Biochemist: The residue that stands out at this site is a phenylalanine on an acidic loop, an oily ring beside a run of carboxylates. It belongs to our target, a GyrI-like domain-containing protein from Bacilli, and the binder is a nanobody.

Target: MEPRMTEREAFRIIGIKKSFHFDDEFGQSKEIHRFWRALDEDGTLDYLIGLSSGQIMGMIGATLSANEVTNQMDYLVAVEFKGNTPEDFIQHDVPAAKWAVFEVTGVVEEVVPQTWEKIYAQWLPTSDYELGDAPLLEVYKTRDPYSPKAKFEIWVPVK

Starting nanobody: QVQLQESGGGLVQAGDSLRLSCTTSGSLSSFSALGWFRQAPGEEREFGASINRFGRTNYADSVKGRFTISRDNAKNTVYLQMNSLKAEDTAVYYCAAAKRFPGNLSYSIIYWGQGTQVTVSS

How do they meet?

Structural biologist: All structures and binding changes here are computed, not measured in the lab. Numbering runs sequentially along each chain, without an antibody scheme. That ring is target F26, surrounded by binder A33, F37, S50, A96, A98 and I110. CDR3 also lies against target P113, W116, E117 and Y120, while CDR2 reaches target E68 and V69.

Biochemist: What happens with A33H in CDR1 and R53K in CDR2?

Structural biologist: The variant ranks worse than the start, which remains the incumbent, our best so far. A33 sits against target E25 and F26, and R53 forms a salt bridge with target E68. Histidine may crowd the ring, and lysine keeps the charge with less reach, but the variant has no reliable pose to check either idea.

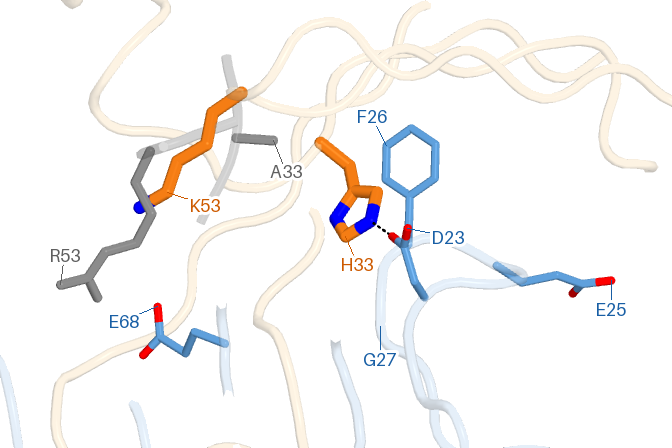
A33H and R53K near target E25, F26 and E68, with old side chains gray, new ones orange and target residues blue. Each close-up shows one of several predicted models, with close polar atoms joined by dashes; a bond that most other predictions lack is treated as absent in the text.

Biochemist: And N52F in CDR2, with G103M and I109V in CDR3?

Structural biologist: Predicted affinity is lower, so we keep the incumbent. N52 only grazes target E25, G103 skims target W116 and L136, and I109 rests on target P113 and E117. Two edits add greasy bulk and the third trims a packing side chain. With the docking uncertain, I cannot single one out.

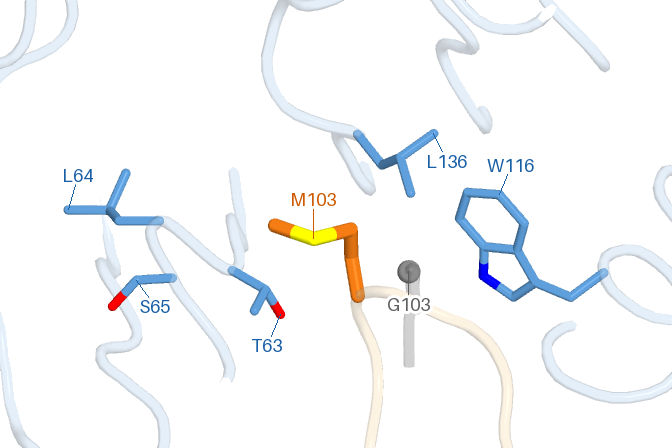
G103M laid onto the earlier design's pose, near target T63, W116 and L136.

Biochemist: How about G35S in CDR1, R53V in CDR2 and S106Y in CDR3?

Structural biologist: That is predicted to weaken binding and is dropped. Valine cannot replace the R53 salt bridge to target E68. G35 lies at the edge of target F26, and S106 brushes target S29 and I32, where tyrosine would need much more room. These are only possibilities, since no dependable complex emerges.

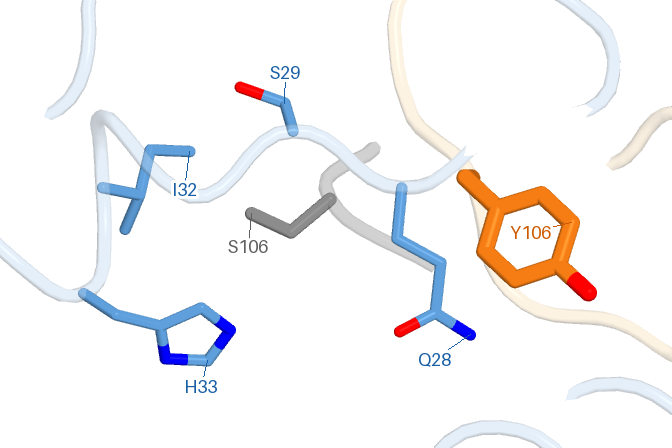
S106Y laid onto the earlier design's pose, near target Q28, S29, I32 and H33.

Biochemist: What about L34T and G35Y in CDR1, with S106G?

Structural biologist: Predicted binding is reduced, and the incumbent stands. L34 and G35 have only marginal contact with target F26. Tyrosine at 35 could intrude on the ring's space, and glycine at 106 could loosen CDR3, though the variant's placement is too uncertain to tell.

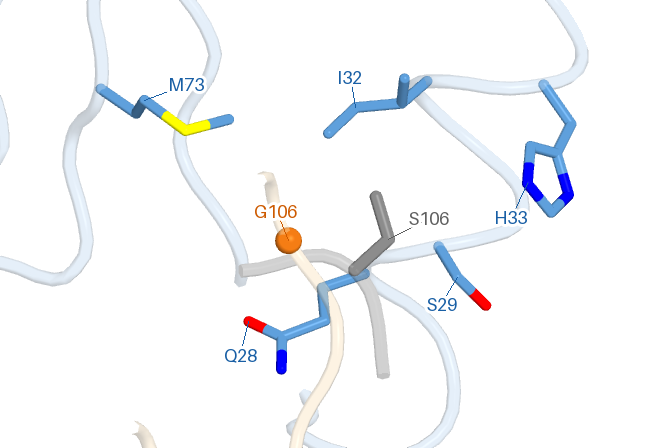
S106G near target S29, I32, H33 and M73.

Biochemist: What do A97G and F101L do in CDR3?

Structural biologist: Predicted binding is essentially unchanged, so neither is kept. Position 97 hardly meets target F26 either way. F101 spans target W116, E117 and Y120, whereas leucine retains only W116. That suggests a smaller hydrophobic side chain can serve here.

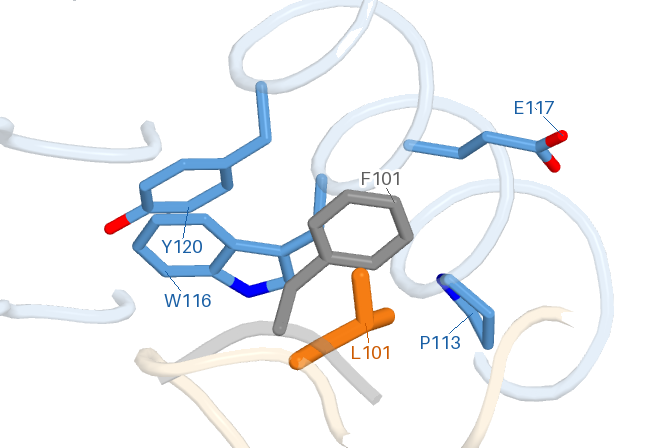
F101L beside target P113, W116, E117 and Y120.

Biochemist: And A96S, L105N and I109R, also in CDR3?

Structural biologist: The variant ranks worse and is set aside. A96 touches target F26, L105 lies on target F22 and M73, and I109 on target P113 and E117. Each edit makes a nonpolar packing residue polar or charged, a plausible cost, but there is no trustworthy pose to confirm it.

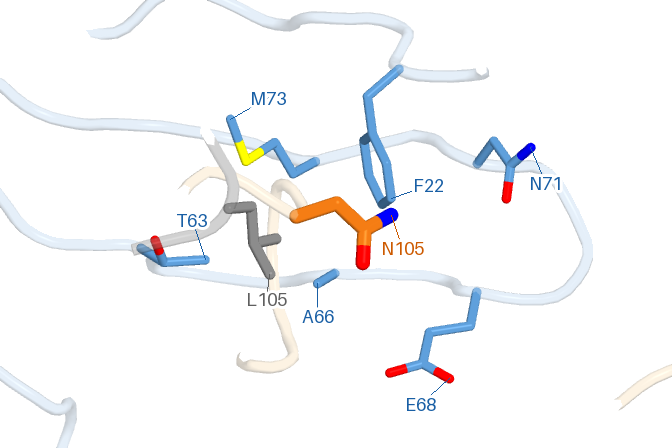
L105N laid onto the earlier design's pose, near target F22, T63, A66 and M73.

Biochemist: What comes of N104V with L105P, in the middle of CDR3?

Structural biologist: Predicted affinity is far higher, and this becomes the incumbent. The pose shifts. N104 had a hydrogen bond to target E138, while valine packs against target W116 and Y120. Proline leaves leucine's spot on target F22 and M73 for target G61, A62, W116, L136 and E138, with a backbone hydrogen bond to target T63. Binder S106 now bonds to target E138, and binder N52 to target E25. I infer that a stiffer, more hydrophobic loop suits this largely nonpolar surface, though the two edits cannot be separated.

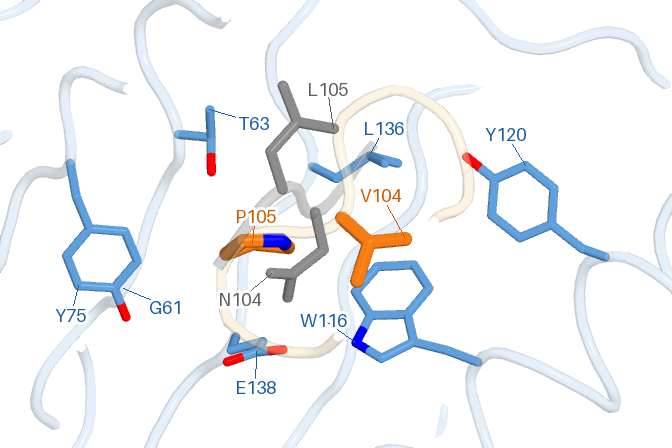
N104V and L105P, with the old binder laid onto the new pose, near target T63, W116, Y120, L136 and E138.

Biochemist: From there, how do S50W in CDR2 and S106N fare?

Structural biologist: They are predicted to weaken binding, so both serines stay. Tryptophan keeps serine's contact with target F26 and adds target E25. Asparagine still touches target I32 but loses the hydrogen bonds to target S29 and E138, and binder V104 slips off target Y120. Extra bulk apparently does not compensate for those losses.

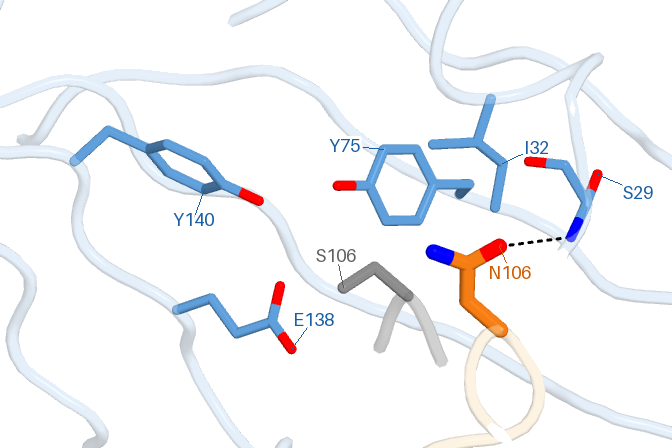
S106N near target S29, I32, Y75 and E138.

Biochemist: And G35W, S50I and F54D, across CDR1 and CDR2?

Structural biologist: That ranks far worse, leaving the incumbent in place. G35 and S50 are small neighbors of target F26, so enlarging both may block its pocket. F54 lies on target E68 and V69, where aspartate would face a like charge. Both explanations are inferences, as the variant finds no convincing pose.

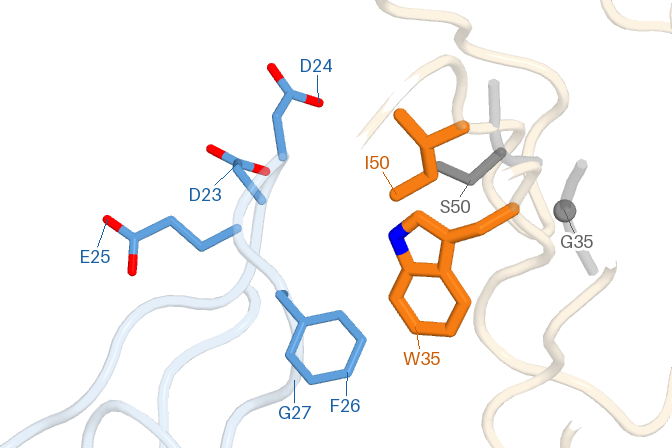
G35W and S50I near target D24, E25, F26 and G27.

Biochemist: What about G103R and Y107V in CDR3?

Structural biologist: Predicted binding is improved, and both enter the incumbent. Glycine scarcely reached target T63 and L136. Arginine lies along L136 and hydrogen-bonds to the backbone of target G132, D133 and A134, whose carbonyls should suit its guanidinium group. Valine gives up tyrosine's wider contacts, including a hydrogen bond to target H33, and sits on target P113 and W116. Binder R56 and R100 also gain salt bridges to target D23 and E25, respectively. Either edit could be responsible.

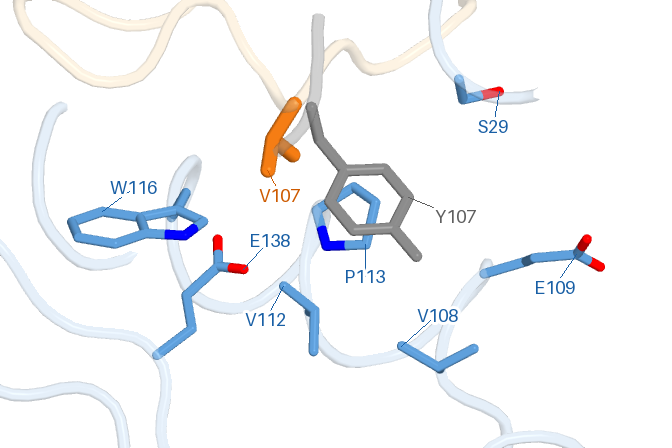
Y107V near target S29, V112, P113 and W116.

Biochemist: How does the design respond to A96R, R103K and S106I, all in CDR3?

Structural biologist: Predicted affinity is far lower, and none is kept. Arginine at 96 would put a long, charged side chain against target F26. Lysine offers less hydrogen-bonding reach than R103 has along target G132 to A134. Isoleucine adds branching where S106 fits against target I32, M73 and Y75. Without a credible pose, the cause stays open.

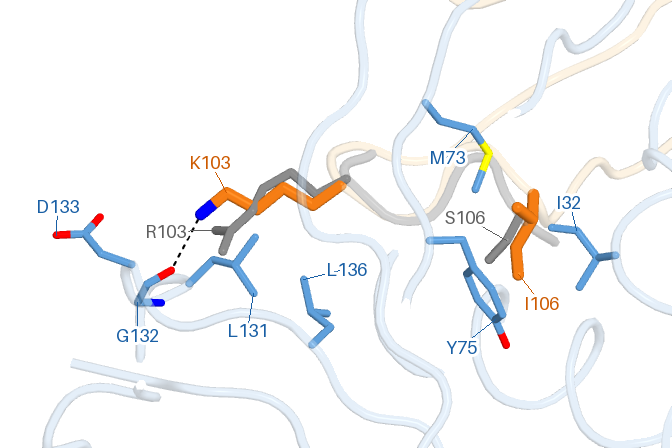
R103K and S106I near target I32, M73, Y75, G132, D133 and L136.

Biochemist: And F54R in CDR2, with S108T and Y111F in CDR3?

Structural biologist: This variant ranks better and takes over as the incumbent. S108 only skimmed target E25 and P113, while threonine hydrogen-bonds to target S29. Binder S106 gains bonds to target H33 and E138. Yet R54, replacing a phenylalanine that by now just grazed target E68, makes no persistent contact, and F111 loses tyrosine's hydrogen bond to target E117. Positive charge may suit this acidic surface, but the contacts explain the gain only partly.

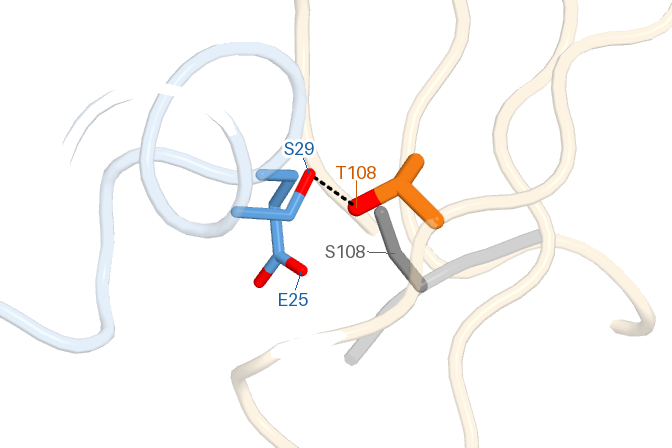
S108T beside target E25 and S29.

Biochemist: What happens with A98K and F111Y in CDR3?

Structural biologist: Predicted binding stays about level, so the incumbent holds. Lysine keeps alanine's contact with target F26, adding a salt bridge to target D23 and a hydrogen bond to the backbone of target E25. Tyrosine recovers its bond to target E117. However, the pose shifts, and binder K99 and R100 lose their salt bridges to target E117 and E25. The gains and losses may cancel.

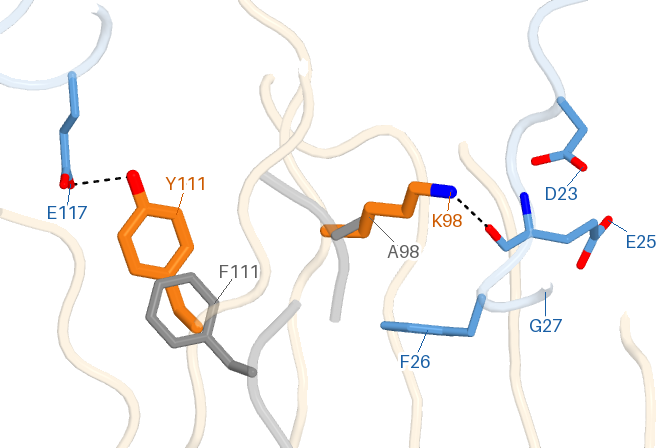
A98K and F111Y near target D23, E25, F26 and E117.

Biochemist: And F101V with T108Q in the same loop?

Structural biologist: The variant ranks about the same and is not adopted. Valine holds target W116 and Y120 but lets go of target E117. Glutamine trades threonine's bond to target S29 for bonds to the backbone of target E25 and G27. As with leucine, position 101 seems to tolerate a smaller hydrophobic group.

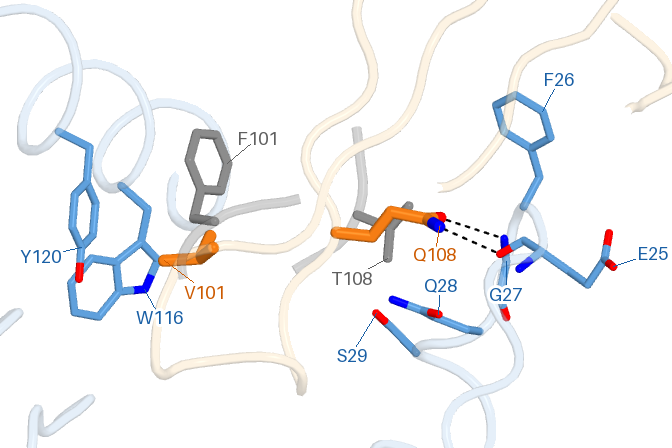
F101V and T108Q near target E25, G27, S29, W116 and Y120.

Biochemist: What about S32T in CDR1, with A98K and T108S?

Structural biologist: Together they are predicted to strengthen binding, giving a new incumbent. The pose shifts, and threonine rests on target D24 where serine bonded to target E25. K98 packs on target F26 and bonds to the E25 backbone, while S108 gives up the bond to target S29. Binder N52 and R53 close in on target D24. A98K also appeared in a variant with no predicted gain, so I credit the combination, perhaps through a better fit around the acidic loop.

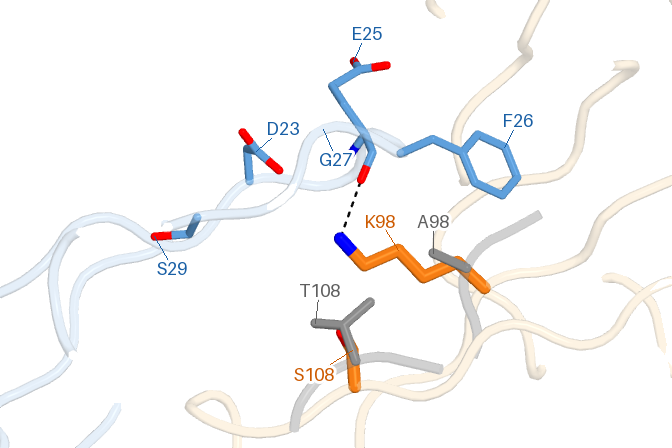
A98K and T108S near target D23, E25, F26 and S29.

Biochemist: Which design comes out best overall?

Structural biologist: That last one, which ranks far better than the start and has a confidently predicted interface. It carries S32T, F54R, A98K, G103R, N104V, L105P, Y107V and Y111F, with position 108 back to serine.

Final nanobody: QVQLQESGGGLVQAGDSLRLSCTTSGSLSSFTALGWFRQAPGEEREFGASINRRGRTNYADSVKGRFTISRDNAKNTVYLQMNSLKAEDTAVYYCAAKKRFPRVPSVSIIFWGQGTQVTVSS

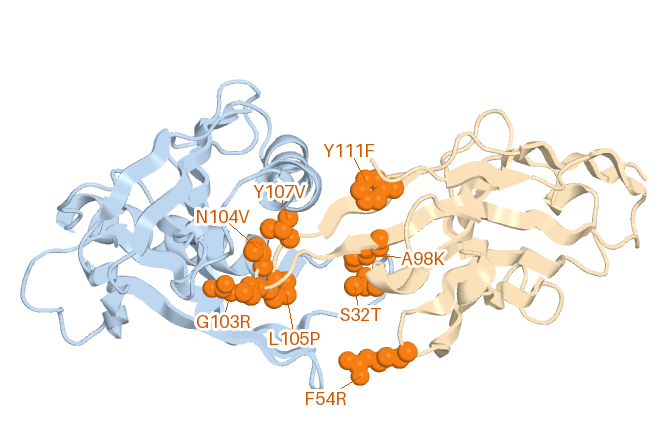
The whole final complex, with the target pale blue, the binder pale orange and side chains that differ from the start as orange spheres.

Biochemist: So what does this target want from a binder?

Structural biologist: The predictions favor room for target F26, with small residues at binder 33, 35, 50 and 96, and packing from F37, I110 and the stem of K98. Around the ring they favor positive charges and hydrogen-bond donors: binder R53 and R54 pair with target D24, and N52 and N58 bond to target E25.

In CDR3 they favor hydrophobic residues at 101, 104, 107 and 109 over the helix bearing target P113, W116 and Y120, with K99 pairing with target E117. P105 fits against target F22, T63, A66 and M73, serine suits 106, and R103 reaches the backbone of target G132 to A134.

They argue against crowding target F26, placing an acid near target E68, making the nonpolar CDR3 contacts polar, or replacing S106. Since every variant combines edits, these preferences are inferences about combinations, and whether any design really binds is unknown.